Designing a small helical binder for an anti-anti-sigma factor

How does a small, highly charged protein grip a surface that mixes oily side chains with polar ones? It must shield the hydrophobic groups from water while leaving the hydroxyls, amides and charges among them either solvated or paired. That is the problem posed by this largely helical site on an anti-anti-sigma factor from Asanoa ferruginea.

The target sequence is: MAYAAGGNGRISISGDLGASSHLSIAVHRGPSTARVVAIGEVDTNSAEQLGAAVSGVLGGPPTALTIDVAGVTFLDTAGIFVLVRAHIFATDQGSTATVVNCQPPVRRVLEIAGIFLLLTDQ

The starting design, a 63-residue minibinder that meets the target with two helices, is: MSERTREAARRLIELLEEQARYAEEQNEYYRENGYGERSEEYRRDAEKYKELLRQAREEVEEE

Predicted structure:
């Protein structure tokens, strides 16, 4: 039986709606910090899952958000949209959103797009 | 919004425009050549990129 019973915030009883996009998200919140951990592929089918998790964090009090992409193996333009939007939204709200642990494929994508330094703590 | 953030947002808009245009061109090409299933895949991608583009433009224009 293949279903997602664990994980943070998303449970599918008969199917892996959140996990069938090959992306898993965990959210860890502190008083003024938060960490969103993404594992898998961020593409047009999964990017909104990441976006929803980030929006949930940034919709509250000012927060230093870390988006941990150590487990992200693929990122397309929809993923770039989510990350840039997160940065813009955080900055407008007096928060921060920093992408960390980019693996080589993701780093290359962000560098080619010209946004790697903007999104990371270099 | 900082200058770097504005520049990144404009770059994102350019990337989304390119992806939407590419998907539309592929949709039309495959439709005209009888590959309806592949054409439909590109049509769906084009719709997704156009929606993301609309959202990105709205957020930038609030400045």
């Amino acid at each position: 039986m293949a279903y997602a019973a664990g994980g943070n915030g998303r449970i599918s009883i008969s199917g892996d709606l959140g996990a069938s996009s090959h992306l898993s998200i965990a959210v860890h919140r502190g008083p003024s910090t938060a960490r969103v951990v993404a594992i898998g592929e961020v593409d047009t089918n999964s990017a909104e899952q990441l976006g929803a998790a980030v929006s949930g964090v940034l919709g509250g009090p000012p927060t230093a958000l870390t988006i941990d992409v150590a487990g992200v193996t693929f990122l397309d333009t929809a993923g770039i949209f989510v990350l840039v939007r997160a940065h813009i939204f955080a900055t407008d709200q007096g928060s921060t959103a920093t992408v960390v642990n980019c693996q080589p494929p993701v780093r290359r994508v962000l560098e080619i797009a010209g946004i790697f330094l903007l999104l990371t703590d270099q | 919004m900082s200058e770097r953030t504005r520049e990144a947002a404009r770059r994102l808009i350019e990337l989304l425009e390119e992806q939407a245009r590419y998907a539309e061109e592929q949709n039309e090409y495959y439709r005209e050549n009888g590959y309806g299933e592949r054409s439909e895949e590109y049509r769906r991608d084009a719709e997704k990129y156009k929606e993301l583009l609309r959202q990105a433009r709205e957020e930038v224009e609030e400045e």

Every structure and binding outcome described here comes from computational prediction, not from experiment. Each variant is built on the best design so far and compared with it, beginning with the starting design.

The first variant is L12R/Q19K/D45K. In the binder's first helix, Leu12 rests against the target's Ile80, Phe81 and Val84, and Gln19 against its Thr77. Asp45, in the second helix, grazes the target's Thr44. The combination is predicted to diminish binding, and no reliable complex emerges. Placing a charged arginine in a hydrophobic patch is a plausible cause, though any of the swaps could contribute.

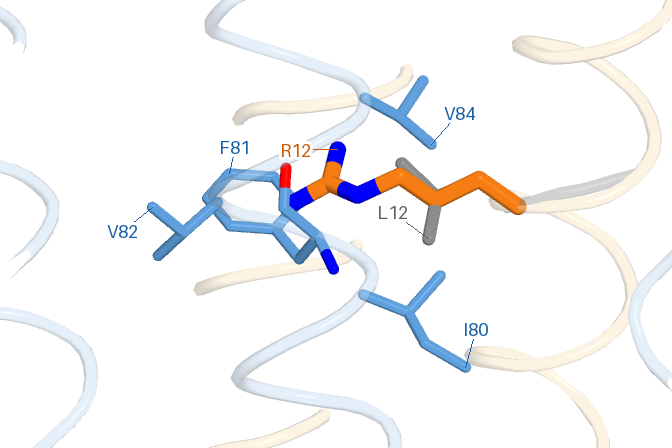
L12R, overlaid on the starting pose beside the target's Ile80, Phe81 and Val84, with the old side chain gray, the new one orange and target residues blue. Only one of the repeated predictions is pictured each time, with dashes for its possible hydrogen bonds; the text goes by what most predictions agree on, which may be fewer bonds.

Q55L changes a second-helix glutamine that lies against the target's Phe81 and hydrogen-bonds to its Arg85. The swap is predicted to be deleterious, and the binder's placement becomes uncertain. Leucine could in principle cover the aromatic ring, but this position beside an arginine may suit a polar tip better.

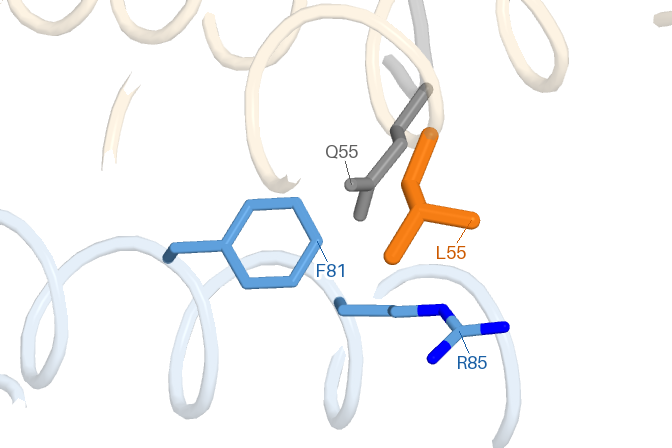
Q55L near the target's Phe81 and Arg85.

In R11Y/D45E/Y49F, the binder's Arg11 starts with a hydrogen bond to the backbone of the target's Ala113. Asp45 brushes the target's Thr44, while Tyr49 contacts both Thr44 and Thr77. These swaps are predicted to diminish binding. The model gives no trustworthy pose, so losing the arginine, lengthening the acid and removing the tyrosine hydroxyl all remain possible causes.

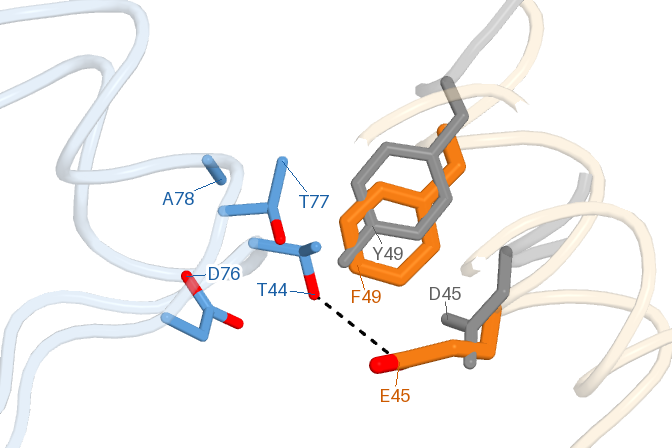
Y49F and D45E near the target's Thr44, Asp76, Thr77 and Ala78.

L16F replaces a first-helix leucine that leans on the target's Thr77. It is predicted to be deleterious, again without a dependable pose. Both residues are hydrophobic, which points to shape: a broad, rigid ring may not fit where leucine does.

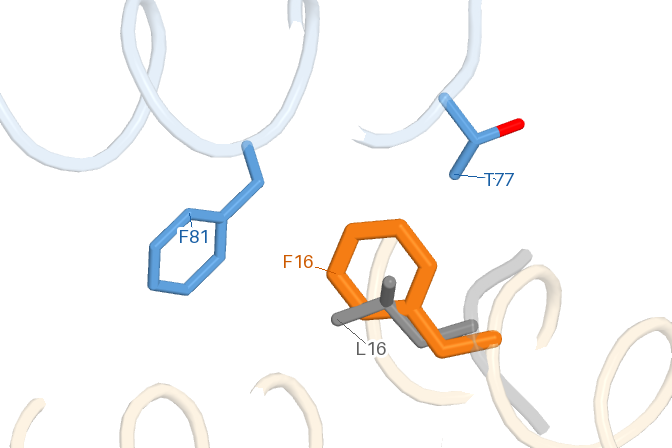
L16F, overlaid on the starting pose beside the target's Thr77 and Phe81.

A8L alters a first-helix alanine that only just reaches the target's Val84, Ile115 and Leu118. This swap is predicted to boost binding and is carried forward. Leu8 nestles against those residues and also meets the target's His87 and Leu119. It probably fills a hydrophobic hollow that alanine's methyl group leaves mostly empty.

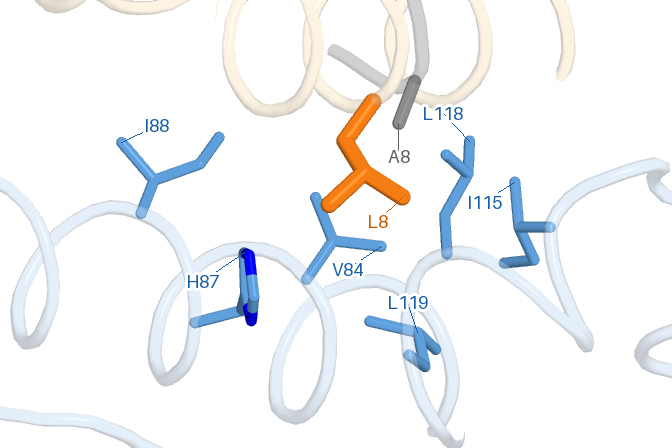
A8L among the target's Val84, His87, Ile115, Leu118 and Leu119.

L8I exchanges that leucine, seated between the target's Val84, His87, Ile115, Leu118 and Leu119, for its isomer. The change is predicted to diminish binding sharply, and no convincing complex forms in the model. Isoleucine branches at the beta carbon, next to the backbone, whereas leucine branches farther out. The hollow seems to care where the bulk sits.

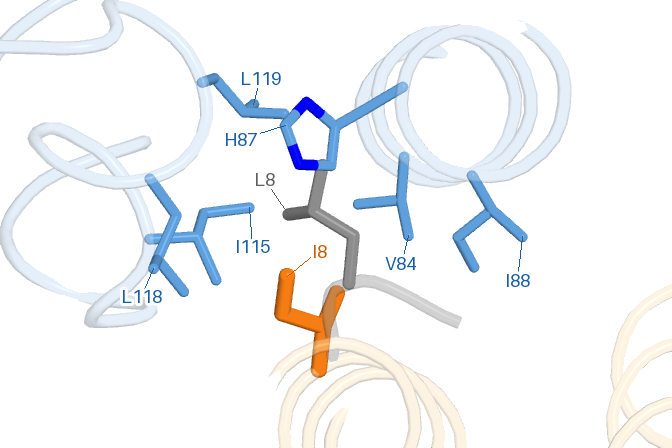
L8I with the target's Val84, His87, Ile115, Leu118 and Leu119.

Near the start of the first helix, R4I replaces an arginine that lies along the target's Leu118 and hydrogen-bonds to the backbone of its Asp121. The prediction is deleterious. Ile4 makes only glancing contact with Leu118 and cannot form the bond. A long, flexible side chain probably reaches this edge of the site more easily.

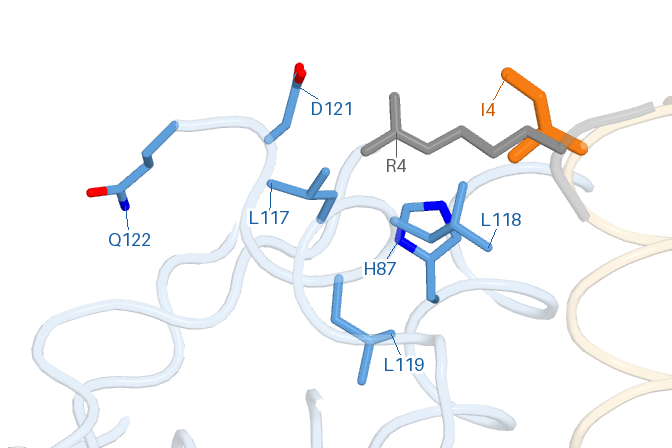
R4I near the target's Leu118 and Asp121.

E3M/R4K changes the same arginine, with its contacts to the target's Leu118 and Asp121, along with the binder's Glu3, which has no lasting target contact. The pair is predicted to be beneficial and joins Leu8 in the best design so far. Lys4 keeps the packing on Leu118 without the Asp121 bond, and Met3 stays clear of the target. That bond thus appears dispensable, but the contacts neither explain the gain nor show which swap provides it.

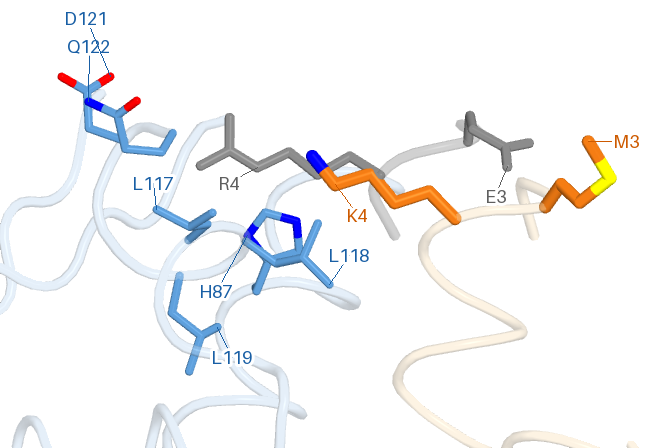
R4K and E3M, with the target's His87, Leu118 and Asp121.

Q55I returns to the binder's Gln55, which in the current model contacts only the target's Phe81. It is predicted to diminish binding. Ile55 still meets Phe81, and the binder's Lys4 gains a backbone bond to the target's Leu118. However, the binder's Arg11, Asp45 and Lys48 lose hydrogen bonds to the target's Ala113, Thr44 and Asn45, respectively. As with leucine, a branched hydrophobe here may unsettle the wider fit.

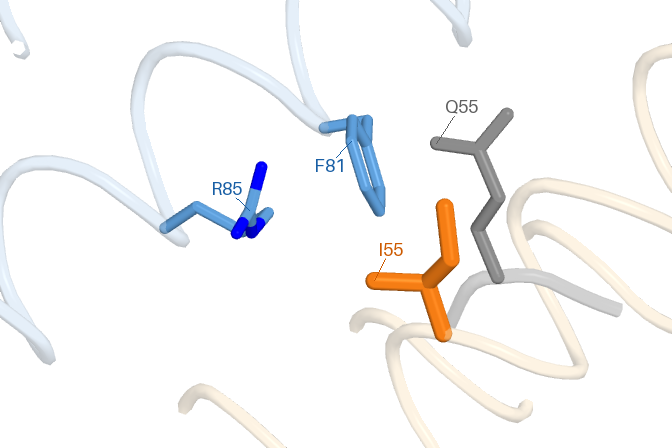
Q55I beside the target's Phe81 and Arg85.

T5G removes the side chain of a first-helix threonine now resting on the target's Ile88 and Thr91. The swap is predicted to be neutral and is not adopted. Gly5 scarcely reaches Ile88, and the binder's Lys48 loses hydrogen bonds to the target's Thr44 and Asn45. These contacts apparently contribute little overall.

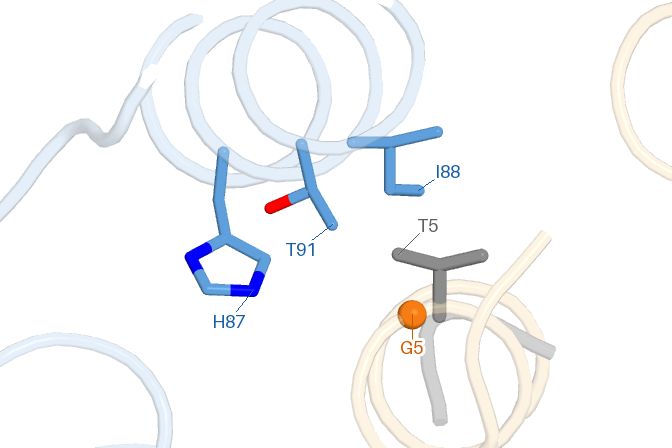
T5G near the target's His87, Ile88 and Thr91.

T5G/E17K/R44H removes that threonine, with its Ile88 and Thr91 contacts, while changing the binder's Glu17 and Arg44, neither of which steadily touches the target. Together they are predicted to boost binding, and all are kept. His44, in the second helix, hydrogen-bonds to the target's Asn45, while Gly5 only skims Ile88 and Lys17 makes no stable contact. The binder's Met1 now meets Ile88, its Arg11 trades the Ala113 bond for packing on the target's Gly114, and its Lys48 again loses the Thr44 and Asn45 bonds. Since T5G alone is neutral, the histidine's bond is an appealing explanation, but no variant isolates it.

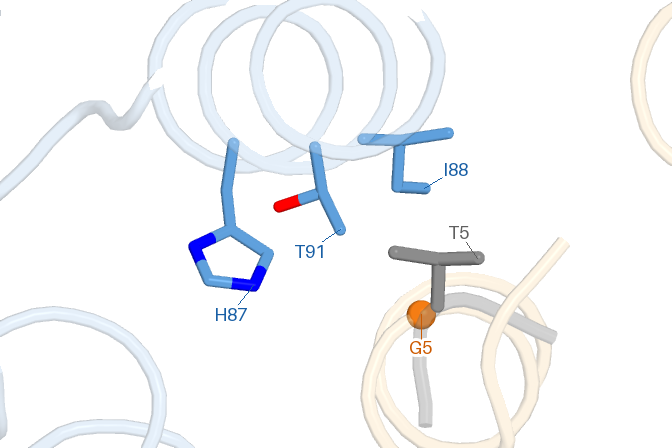
T5G, as part of T5G/E17K/R44H, with the target's His87, Ile88 and Thr91.

K48N shortens a second-helix lysine that now lies against the target's Thr44 and forms a salt bridge with its Glu48. This is predicted to be strongly deleterious. Asn48 loses the bridge and hardly reaches Thr44, while the binder's Leu15 moves from the target's Ala113 to its Thr77. Lysine's length and charge probably both help hold this side of the interface.

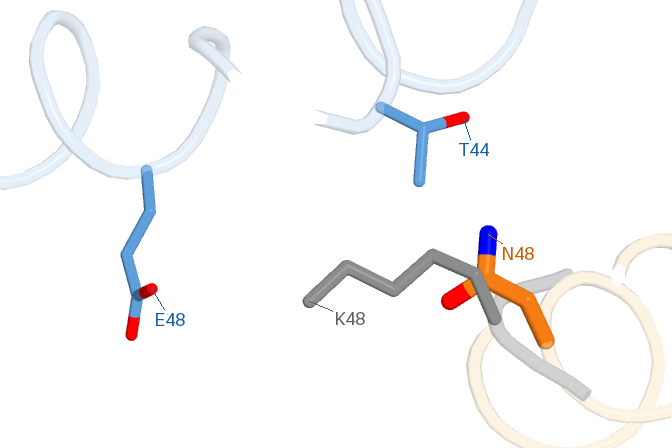
K48N with the target's Thr44 and Glu48.

Q19H puts a ring in place of the first-helix glutamine that contacts the target's Thr77. It is predicted to diminish binding greatly. Yet His19 both touches and hydrogen-bonds to Thr77, and the binder's Leu15 reaches that threonine too. The contacts alone do not explain the loss, although the rigid ring may be awkward to accommodate. An extra hydrogen bond is no guarantee of improvement.

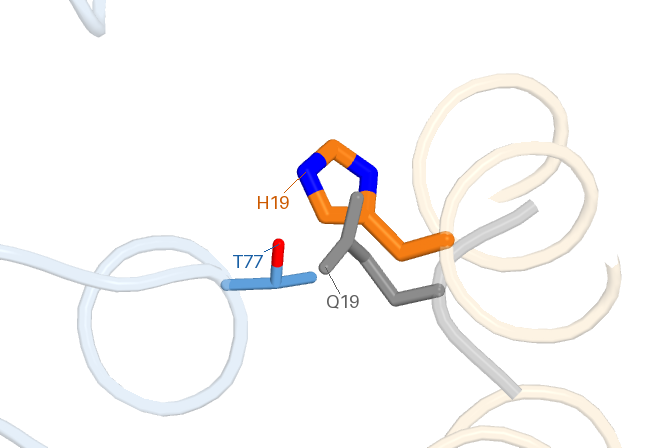
Q19H beside the target's Thr77.

L8Y/A56V/E59M involves both helices. The binder's Leu8 occupies the hollow around the target's Val84 and Ile115, Ala56 grazes its Phe81, and Glu59 contacts its Phe89 and salt-bridges to its Arg85. The variant is predicted to be highly deleterious, with no credible pose. Tyrosine may overfill the hollow, valine may crowd Phe81, and methionine cannot keep the salt bridge. Their effects cannot be separated.

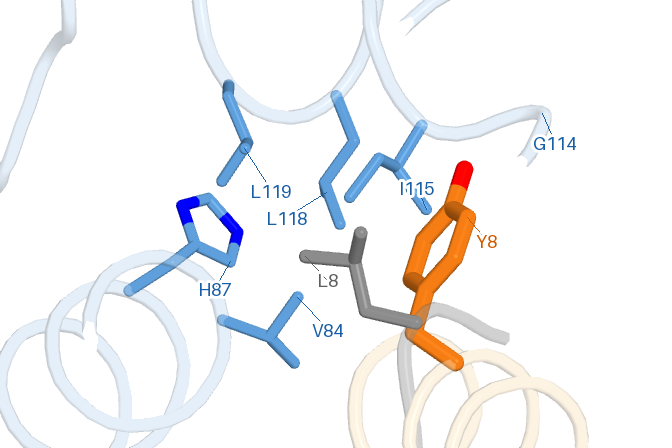
L8Y with the target's Val84, His87, Ile115, Leu118 and Leu119.

In L15F/Q19N/E62I, the binder's Leu15 starts against the target's Ile80 and Ala113, Gln19 is against Thr77, and Glu62 has no regular partner. The set is predicted to diminish binding. Phe15 extends its contacts to the target's Thr77 and Ile112, Asn19 barely reaches Thr77, and Ile62 remains free. The whole binder shifts. Its Lys4, Arg11 and Lys48 gain contacts, but Leu12, Leu16 and Leu52 lose their packing on the target's Ile80, Thr77 and Ala78, respectively. The larger ring may be prying the central interface apart, though it is not tested alone.

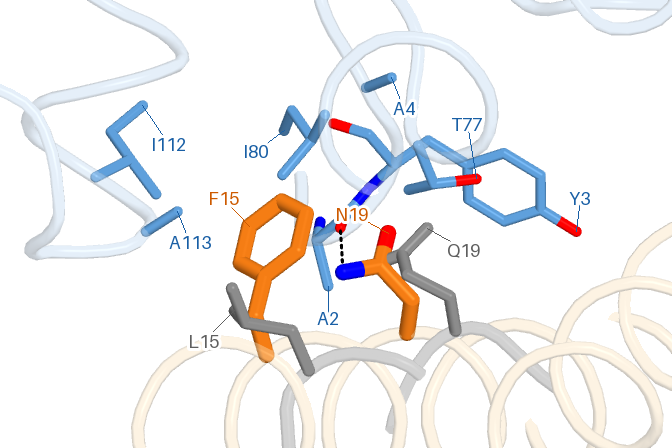
L15F and Q19N near the target's Thr77, Ile80, Ile112 and Ala113.

Q19S trims the binder's Gln19, still resting on the target's Thr77, to serine. The swap is predicted to boost binding substantially and is carried forward. Ser19 keeps the contact and adds a hydrogen bond to Thr77. Histidine also makes such a bond, so the likely advantage is making it with a very small side chain that lets the helix sit comfortably.

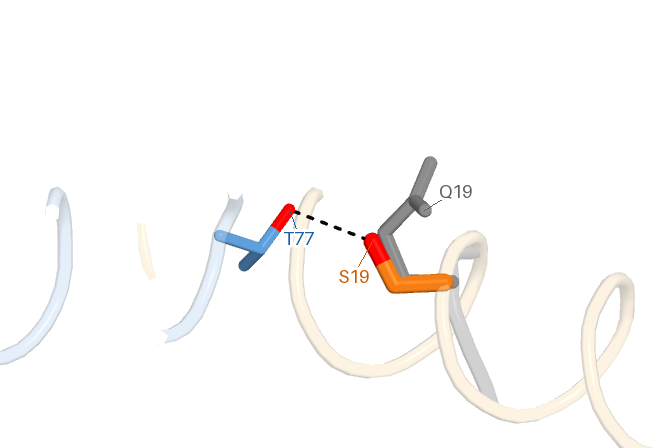
Q19S beside the target's Thr77.

S2N/E7D/K48S changes the binder's Ser2 and Glu7, which lightly touch the target's Thr91 and Leu118, respectively, and Lys48, which contacts the target's Thr44 and salt-bridges to its Glu48. The combination is predicted to be deleterious. Asn2 brushes the target's Thr91 and Asp92, Asp7 loses contact, and Ser48 keeps only Thr44. The binder's Lys4 and Arg11 also lose packing on the target's His87 and Gly114. The missing salt bridge is a likely contributor, in keeping with K48N.

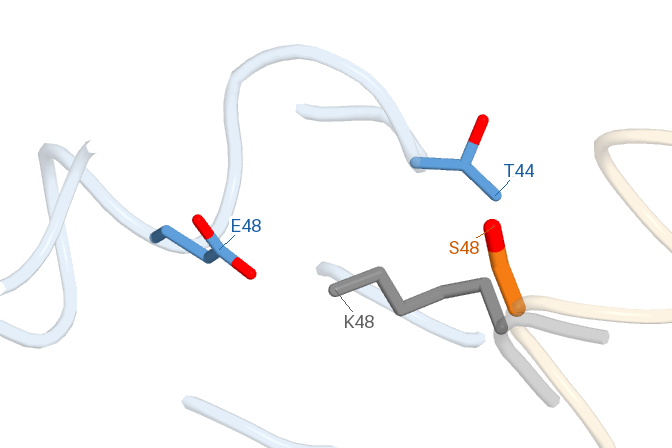
K48S with the target's Thr44 and Glu48.

K48H changes only that lysine, the partner of the target's Thr44 and Glu48. It is predicted to diminish binding. His48 retains Thr44 but forms no salt bridge, and the binder's Lys4 and His44 lose hydrogen bonds to the target's Leu118 and Asn45. Shorter and mostly uncharged at neutral pH, histidine seems unable to stand in for lysine.

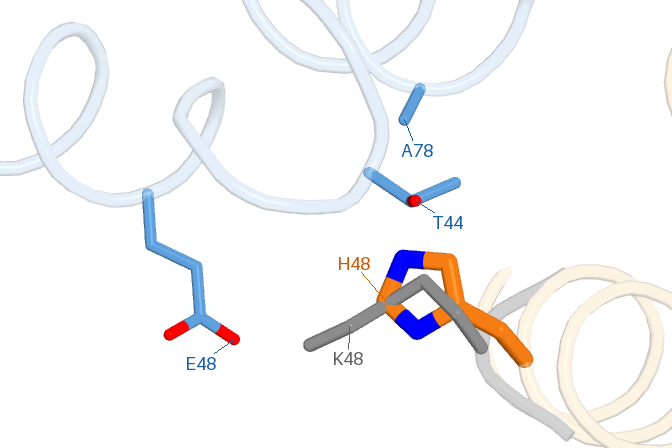
K48H near the target's Thr44, Glu48 and Ala78.

E18G removes a first-helix glutamate with no persistent target contact. The swap is predicted to be neutral and is not kept. Gly18 makes no contact either, and glycine's tendency to loosen helices has no evident cost here.

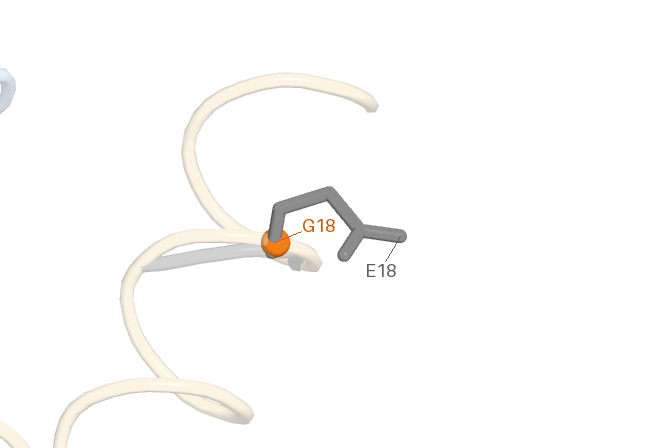
E18G, with no target residue close enough to be drawn.

The best design overall carries E3M/R4K/T5G/A8L/E17K/R44H/Q19S. It is predicted to bind far better than the starting design, with a confidently modelled interface.

Its sequence is: MSMKGRELARRLIELLKESARYAEEQNEYYRENGYGERSEEYRHDAEKYKELLRQAREEVEEE

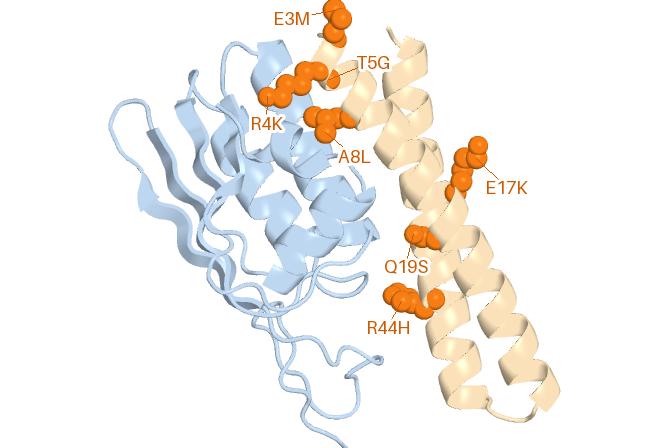
The whole final complex, with the target pale blue, the binder pale orange and the side chains that differ from the start as orange spheres.

For this target, the predictions favor a hydrophobic center fitted with leucines. The binder's Leu8 fills the hollow formed by the target's Val84, His87, Ile115, Leu118 and Leu119. Its Leu12, Leu15, Leu16 and Leu52 cover the neighboring surface around the target's Thr77, Ala78, Ile80, Phe81 and Ala113. Isoleucine at binder position 8 and phenylalanine at 16 are disfavored. So are rings at 8 or 15 and a charge at 12, although these appear only alongside other swaps.

Around that center, the predictions favor polar side chains of suitable reach: a small serine at binder position 19 for the target's Thr77, a lysine at 48 for its Glu48, and a long basic residue at 4 along its Leu118. They favor glutamine over branched hydrophobes at 55, near the target's Phe81 and Arg85, and disfavor histidine at 19 and shorter, uncharged residues at 48. Less directly tested are the binder's Arg11 at the target's Gly114, its Glu59 at Arg85, and its His44, Asp45 and Tyr49, which hydrogen-bond to the target's Asn45, Thr44 and Asp76, respectively. Binder positions 5 and 18 appear tolerant, since each accepts glycine with little predicted change in binding.